# Designing an antibody Fv against a nucleoside 2-deoxyribosyltransferase

The target, nucleoside 2-deoxyribosyltransferase from Candidatus Cryosericum septentrionale: MRCIYLAHAVTNAASGYEDMRVAIRTAVPDAKCIEPEGRLLPEIIAETAFDGIKACDVLVADISEYSIGVGVEIGYAFGLGKQIVLIAKETAKDEISPFLRGIAPDILFYSSVGDLSRQLARALRRDNFP

The starting antibody Fv: VH: QVQLQQSGAELVRPGTSVKISCKASGYDFTKYDIGWVKQRPGHGLEWIGDIYPKNGFTNYNEKFKGKATLTADTSSSTAYMQLSSLTSEDSAVYFCATFTPPLDYWGQGTTLTVSS VL: DIQMTQSSSSFSVSLGDRTTITCKASEDVRNDLAWFQQKPGNAPRLLISGTSKLQTGVPSRFSGSGSGKDYTLSITSLQTEDVATYYCQQNLLLVLTFGGGTKLEIK

Computed backbone of the complex, before any changes:
């Protein structure tokens, strides 16, 4: 059973996050997802996120929108040696930080939930390794 | 310009196997999946499965698992579909298509006739 | 496992008229729906992706709409070259499914 930490910008449109959730459920239907809680106090936000990242097998981060918090989560996962999958809307392709491209050069750019689902299945389902 | 060129029509006997090719040009073959679709007269379109050429990852329609095997050769920019244990129900036109999704640019089709 | 139903298998429609083709999904497909046109002897042609995104080179008389489980392809001012079979396809799931097709005929 895969345990997936979902990182996204907290203040972005709810529909974008829901698309991410649907795509992951479609791609890896039996995965356990660790999602950021929306009503945490500032003094426990980082600790809760770091605990979730330590517990996960893979971090999936939506980097379509600029977010310092998402950047910190990616950096922490990288330092722990976790598998990192970066996703972004195709419309954000020209705005991606060179630093993030260095961490995960195969960013999954998507144009629809179905497109994202397929790309995530390819990235997260390692059982069909030829 | 994107182009998919399929191998020619096949006339084969029941119980044999056949391999249909789909040669791509005009785009980076490793960037998009290749999907395969079956069409029998009066039966519409059925998706068989798709393959991601870069690493060989496949998704199959459950109906075609064990019937169809999808492969790709990146050095020749060619996708293949092998159909095994052929019966008259496998007689159809088979299409390959680029898959972005949805299916986008289509090959011309390959007619398969399975005759006793 | 999403079934796609096109309730009409064929229509006869006059030139210049408006017509609609419907497609019903067994589950919400979140607007991940495409429309294809196929003429006899030819491969299908992608007309519309994402419910309403018209593909390059497709005449503006074609349009798509819908949400949830219910989707529509509309053709205004029908032309002779629009005689074809039209298929919907969901591409939300990894397993793709097509509708059964709707054949348009003139007169």
């Amino acid at each position: 059973m895969r345990c997936i930490y979902l990182a996204h910008a907290v203040t972005n449109a709810a529909s974008g996050y829901e698309d991410m959730r649907v795509a992951i459920r479609t791609a890896v239907p039996d995965a356990k997802c660790i999602e950021p809680e929306g009503r945490l106090l500032p003094e426990i936000i980082a600790e809760t996120a770091f605990d979730g990242i330590k517990a996960c097998d893979v971090l999936v981060a939506d980097i379509s929108e600029y977010s310092i918090g998402v950047g910190v989560e990616i950096g922490y996962a990288f330092g722990l040696g976790k598998q990192i999958v970066l996703i972004a809307k195709e419309t954000a392709k020209d705005e991606i930080s060179p630093f993030l491209r260095g961490i995960a050069p195969d960013i999954l750019f998507y144009s629809s939930v179905g497109d994202l689902s397929r790309q995530l299945a390819r990235a997260l389902r390692r059982d069909n390794f030829p | 310009q994107v182009q998919l060129q399929q191998s020619g029509a096949e006339l084969v006997r029941p119980g044999t196997s056949v391999k249909i090719s789909c040669k791509a040009s005009g785009y980076d073959f490793t960037k998009y999946d290749i999907g395969w679709v079956k069409q029998r007269p009066g039966h519409g379109l059925e998706w068989i499965g798709d393959i991601y050429p870069k690493n060989g990852f496949t998704n199959y329609n459950e109906k075609f698992k064990g019937k169809a095997t999808l492969t790709a050769d990146t050095s020749s920019s060619t996708a293949y579909m092998q159909l095994s244990s052929l019966t008259s129900e496998d007689s159809a036109v088979y299409f390959c298509a680029t898959f972005t999704p949805p299916l986008d640019y289509w090959g011309q089709g390959t007619t398969l006739t399975v005759s006793s | 496992d999403i079934q796609m139903t096109q309730s009409s298998s064929s229509f006869s429609v006059s030139l210049g008229d408006r017509t609609t083709i419907t497609c019903k999904a067994s589950e919400d497909v979140r607007n991940d729906l495409a429309w294809f046109q196929q003429k006899p002897g030819n491969a299908p042609r992608l007309l519309i992706s994402g419910t309403s995104k018209l593909q390059t080179g497709v005449p503006s008389r074609f349009s798509g709409s819908g949400s949830g489980k219910d989707y529509t392809l509309s053709i205004t001012s029908l032309q002779t070259e629009d005689v074809a079979t039209y298929y919907c396809q969901q591409n939300l799931l990894l397993v793709l499914t097509f509708g059964g097709g709707t054949k348009l005929e003139i007169k």

The site is mostly helical. One stretch of the target contributes S15, E18, D19, V22 and T26, and another contributes V113, G114, D115, S117, R118, A121 and R122, flanked by the loop residues S112 and R125. Binder residues are marked HC (heavy chain) or LC (light chain) and numbered sequentially along each chain, not by an antibody scheme.

Every structure and outcome here comes from computation, with nothing measured in an assay. Each mutant is built on the incumbent, the best design so far, and compared with it.

## 1. HC F99I

Does HC F99I leave predicted binding unchanged?

No, predicted binding goes up. HC F99, in CDR-H3, packs against target R118, and isoleucine does the same. The contacts alone do not explain the gain, though a smaller aliphatic side chain may fit beside the arginine more easily than a rigid ring. This mutant becomes the incumbent.

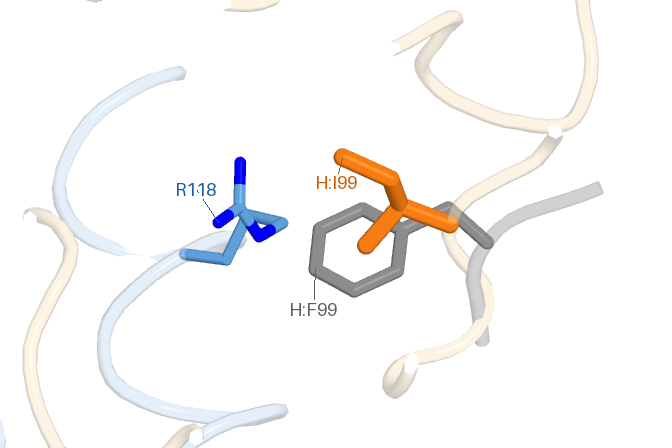
HC F99I beside target R118, with the old side chain in gray, the new one in orange and the target residue in blue. Here and below, any dashes link polar atoms that lie close in one sampled model; the text counts only contacts that most of the models share.

## 2. LC R30N

Would you expect LC R30N to make a better or a worse binder?

A worse one, by prediction. LC R30, in CDR-L1, forms a salt bridge with target D19 and lies against target V22. Asparagine is shorter and uncharged, and it only grazes target D19 and V113. Losing the charge pair and the reach probably accounts for the drop, and the incumbent keeps its arginine.

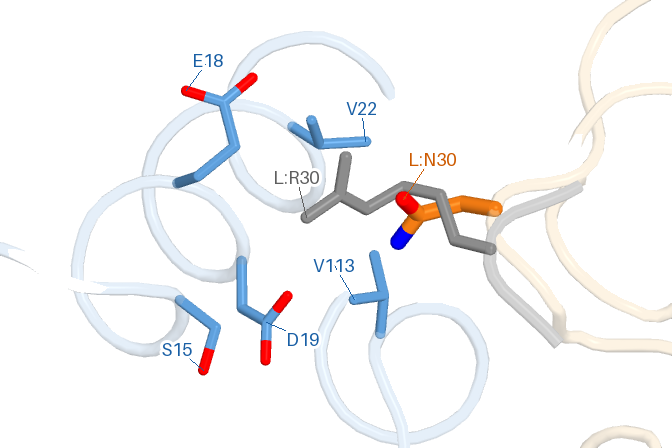
LC R30N with target S15, E18, D19, V22 and V113.

## 3. LC R30Y

What is the verdict on LC R30Y?

Detrimental, as modelled. Tyrosine preserves the packing on target V22 and makes a hydrogen bond to target E18, while LC D32 picks up a hydrogen bond to target S112. The salt bridge with target D19 is gone, however, and these neutral partnerships apparently cannot replace it. The change is dropped.

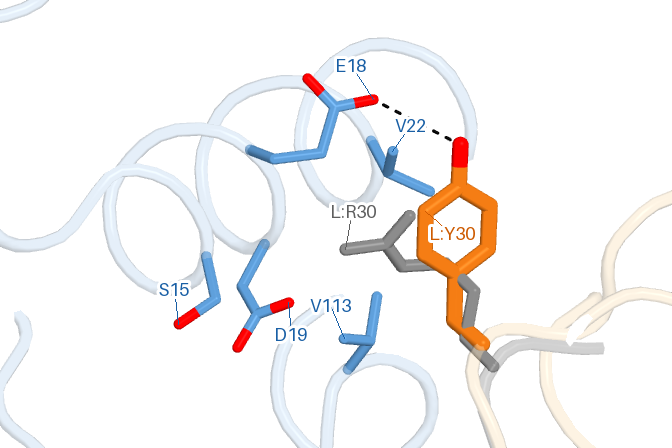
LC R30Y shown with target S15, E18, D19, V22 and V113.

## 4. LC L96M

Where does LC L96M belong: with the stronger binders, the weaker ones, or those that show no change?

Essentially no change is predicted. LC L96, in CDR-L3, makes only glancing contact with target R118, and so does methionine. Exchanging one hydrophobic side chain for another of similar size seems to matter little at such a marginal contact. The incumbent stands.

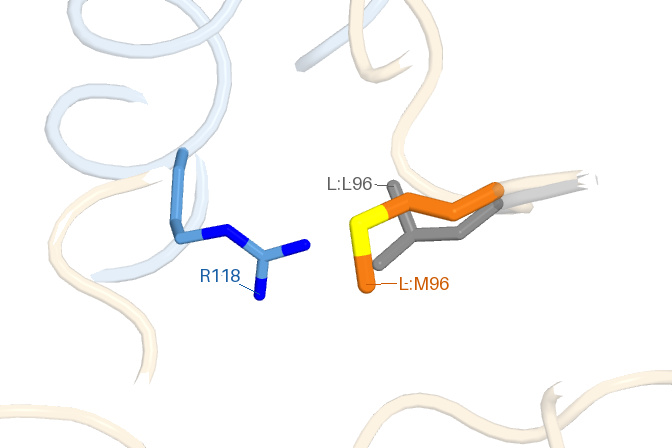
LC L96M near target R118.

## 5. LC R30V

Is the LC R30V mutant predicted to bind more strongly or more weakly than the incumbent?

More weakly. Valine gives up both the salt bridge with target D19 and the packing on target V22, and merely brushes target D19 and V113. LC D32 again gains a hydrogen bond to target S112, without rescuing the mutant. Polar, aromatic and aliphatic replacements all remove the positive charge facing D19, which makes that the likeliest shared cause. LC R30 stays.

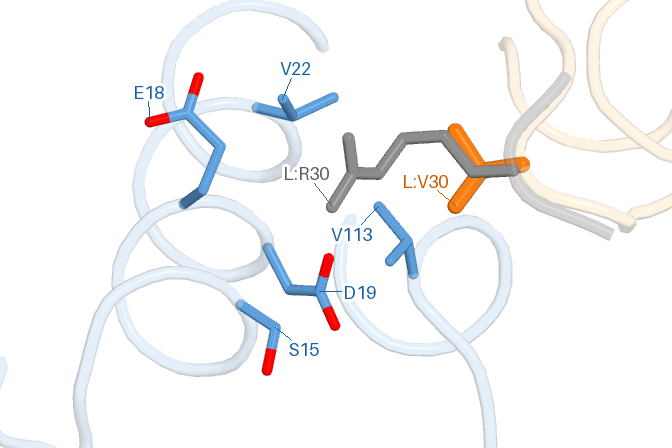
LC R30V alongside target S15, E18, D19, V22 and V113.

## 6. HC D33Y

Is predicted binding unaffected by HC D33Y?

No, it falls sharply. HC D33, in CDR-H1, forms salt bridges with target R118 and R122. Tyrosine instead packs on R118 and hydrogen-bonds to its backbone, and LC L94 gains packing on target A121. These contacts seem a poor trade for a carboxylate that offsets the charge of neighboring arginines. The incumbent is retained.

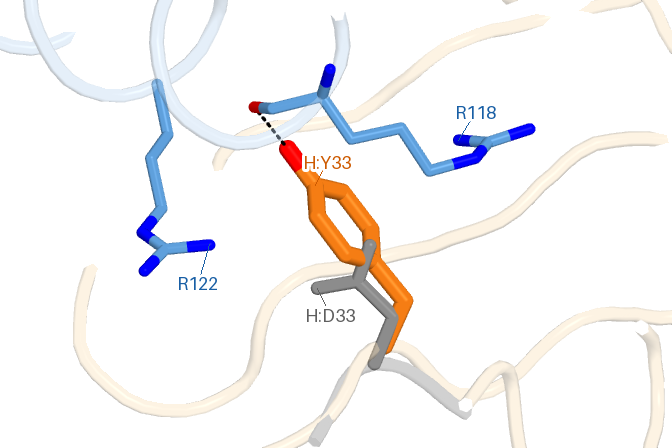
HC D33Y with target R118 and R122.

## 7. LC N91F

Does LC N91F turn the incumbent into a better or a worse binder?

A better binder, according to the prediction. LC N91, in CDR-L3, only skims target G114, and phenylalanine makes similarly faint contact with target S112 and G114. Elsewhere, HC D33 now packs against target R118 in addition to its salt bridges.

Such light direct contact does little to explain the gain. The ring may fill space among the binder's loops and help position them, but that is an inference. The new incumbent carries HC F99I and LC N91F.

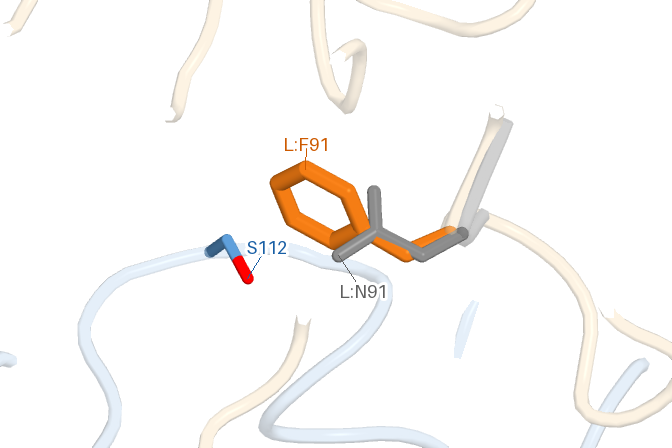
LC N91F near target S112.

## 8. HC D50W

How should HC D50W be judged?

It is predicted to be detrimental. HC D50, in CDR-H2, forms a salt bridge with target R118, which tryptophan replaces with packing. The effects spread: HC D33 loses its own salt bridge and packing with R118, and HC P101 comes off target D115.

New hydrogen bonds, from HC N55 to the backbone of target R122 and from the backbone of LC F91 to R118, do not make up the difference. The bulky ring probably disrupts the acidic surroundings that hold R118, and the change is discarded.

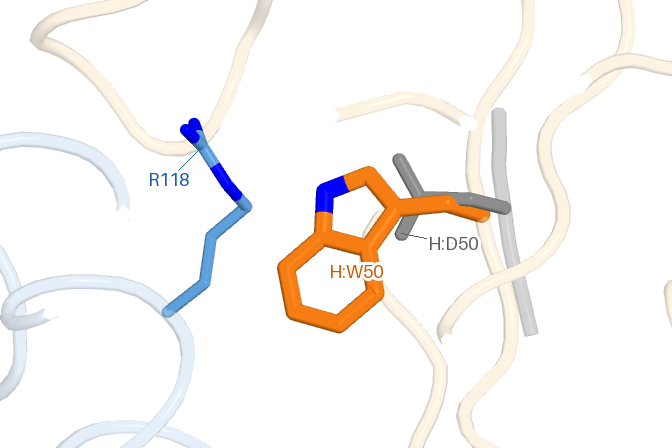
HC D50W beside target R118.

## 9. HC D33Y with LC F91 in place

On the current incumbent, does HC D33Y sort as stronger, weaker or unchanged?

Much weaker, in the model. Tyrosine packs on target R118 and R122 and hydrogen-bonds to the backbone of R118, but the aspartate's salt bridges to both are lost. The large penalty appears with either residue at LC 91, suggesting that staying in touch with these arginines is no substitute for pairing with their charge. HC D33 remains.

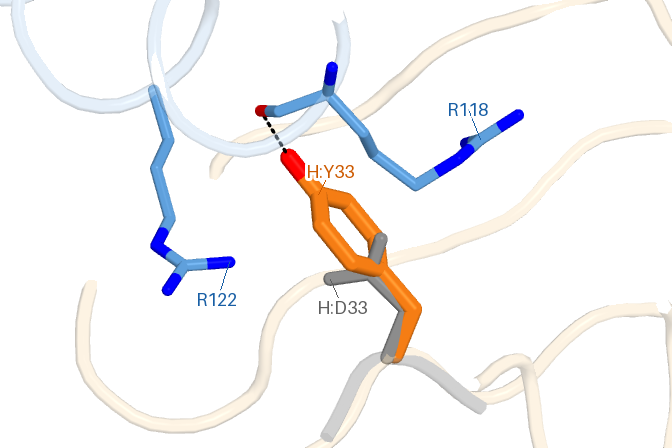
HC D33Y shown against target R118 and R122.

## 10. LC L92Y

Is LC L92Y expected to be a stronger or a weaker binder than the incumbent?

Far weaker. LC L92, in CDR-L3, rests on target V113. Tyrosine keeps that contact and extends to target V22, but LC R30 loses its packing on V22, and HC D33 loses its packing on target R118. The larger, polar-tipped ring may crowd a hydrophobic patch that leucine and LC R30 already cover well. Leucine is kept.

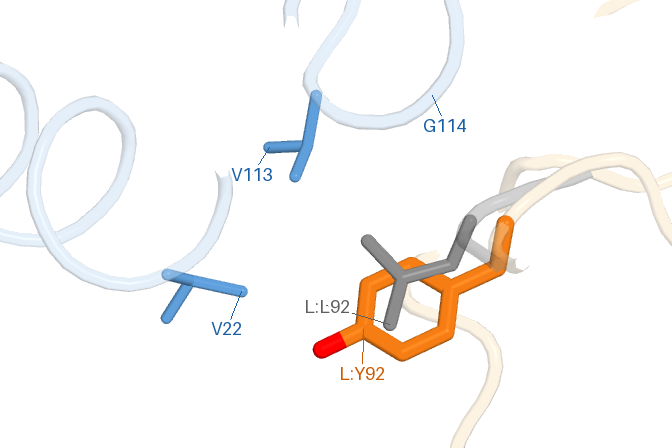
LC L92Y with target V22, V113 and G114.

## 11. LC L93P

Does LC L93P leave computed binding where it was?

No, computed binding drops steeply. Leucine and proline at this CDR-L3 position both lie just within reach of target T26, so the contacts offer no explanation. Proline restricts the backbone and removes an amide hydrogen, which could strain the loop between LC L92 and LC L94, both of which pack on the target. The change is not carried forward.

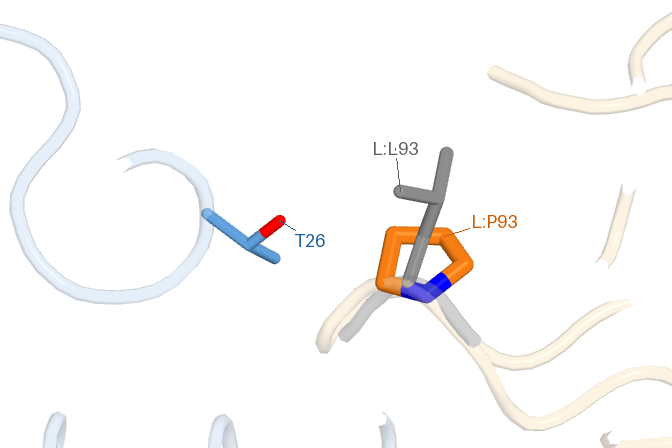
LC L93P near target T26.

## 12. HC I99V

Would HC I99V make this a better or a worse binder?

Neither; predicted binding stays comparable. Valine is isoleucine shortened by one carbon, and it still packs on target R118. That carbon appears dispensable, but removing it brings no clear gain, so the incumbent keeps HC I99.

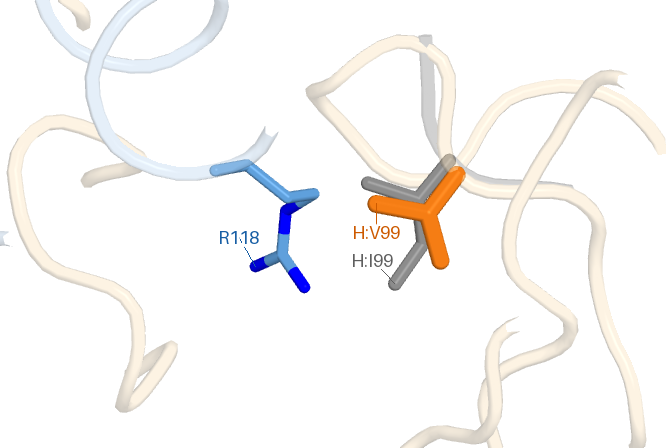
HC I99V beside target R118.

## 13. HC Y52Q

What is the call on HC Y52Q?

Detrimental to predicted binding. HC Y52, in CDR-H2, packs against target R122. Glutamine does too, but nearby HC F57 loses its hold on target A121 and R122, and HC D33 stops packing on target R118. HC P101 gains packing on R118 and LC R30 gains a salt bridge with target E18, yet these do not compensate.

The flat tyrosine ring plausibly supports both R122 and HC F57 in a way that a flexible amide cannot. The incumbent is unchanged.

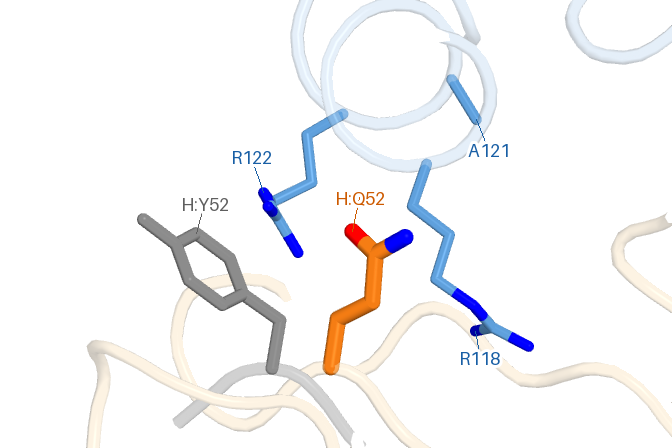
HC Y52Q with target R118, A121 and R122.

## 14. HC I99L

Which bin fits HC I99L: stronger, weaker or no change?

No appreciable change, by the computation. Leucine packs on target R118 as isoleucine does. HC D33 loses its packing on R118 while keeping its salt bridges, which suggests that this packing alone counts for little. With isoleucine, valine and leucine about level, the position seems to need an aliphatic side chain more than a particular shape. HC I99 stays.

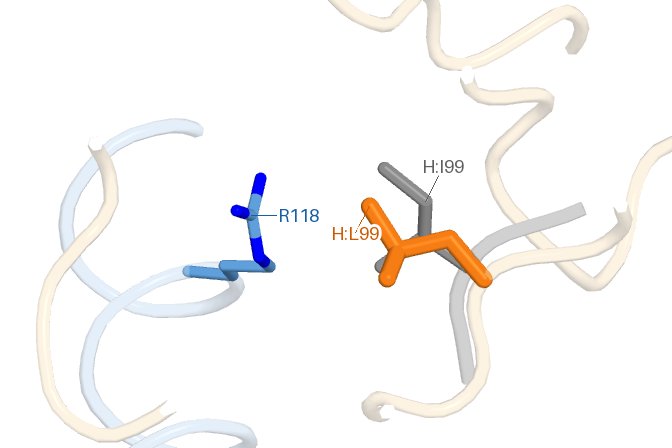
HC I99L next to target R118.

## 15. LC D32E

Relative to the incumbent, is LC D32E modelled as a stronger or a weaker binder?

Weaker. LC D32, in CDR-L1, hydrogen-bonds to the backbone of target G114. Glutamate keeps that bond, adds hydrogen bonds to target S112 and the backbone of target V113, and packs on V113, while HC D33 loses its packing on target R118.

The richer local contacts do not account for the decline. The longer side chain may cost more to hold still, or may nudge the binder out of its preferred position. The aspartate is kept.

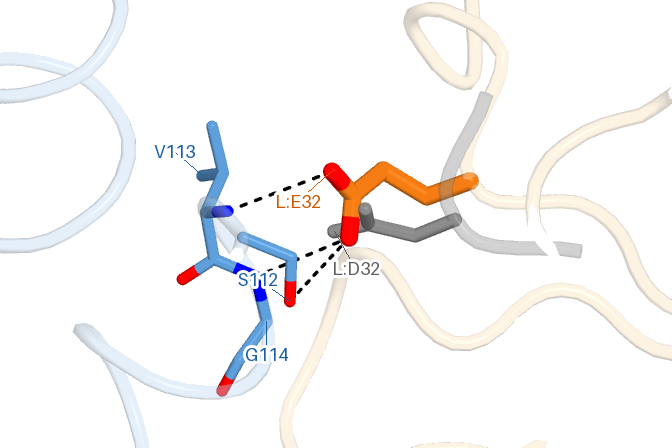
LC D32E with target S112, V113 and G114.

## The best design

The best design is the incumbent from mutant 7, carrying HC F99I and LC N91F. It is predicted to bind far better than the starting Fv, and its interface is modelled with confidence.

Its sequence: VH: QVQLQQSGAELVRPGTSVKISCKASGYDFTKYDIGWVKQRPGHGLEWIGDIYPKNGFTNYNEKFKGKATLTADTSSSTAYMQLSSLTSEDSAVYFCATITPPLDYWGQGTTLTVSS VL: DIQMTQSSSSFSVSLGDRTTITCKASEDVRNDLAWFQQKPGNAPRLLISGTSKLQTGVPSRFSGSGSGKDYTLSITSLQTEDVATYYCQQFLLLVLTFGGGTKLEIK

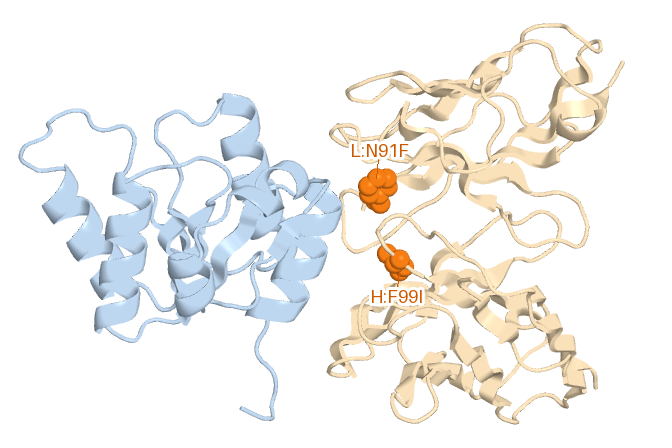
The whole final complex, with the target in pale blue, the binder in pale orange and the side chains that differ from the start as orange spheres.

## What this target wants from a binder

Above all, the predictions favor matched charges. Target R118 and R122 are best met by acidic side chains, with HC D33 pairing with both and HC D50 with R118. Target D19 favors a long, positive partner, supplied by LC R30, which also covers target V22.

Around those pairs, the models favor well-sized packing. HC 99 suits an aliphatic residue against target R118, with isoleucine ahead of phenylalanine and about level with valine and leucine. Target R122 suits the aromatic HC Y52, and target V113 suits LC L92. The short LC D32 serves the backbone of target G114, and phenylalanine is preferred to asparagine at LC 91 despite scant direct contact. HC F57, HC P101 and LC L94 also pack on the target, but their preferences are untested.

The predictions argue against trading a salt bridge for neutral contacts, putting tyrosine at LC 92 or proline at LC 93, replacing the ring at HC 52 with glutamine, and lengthening LC D32. Added contacts alone are a poor guide here, since several mutants gain them and are still predicted to bind more weakly.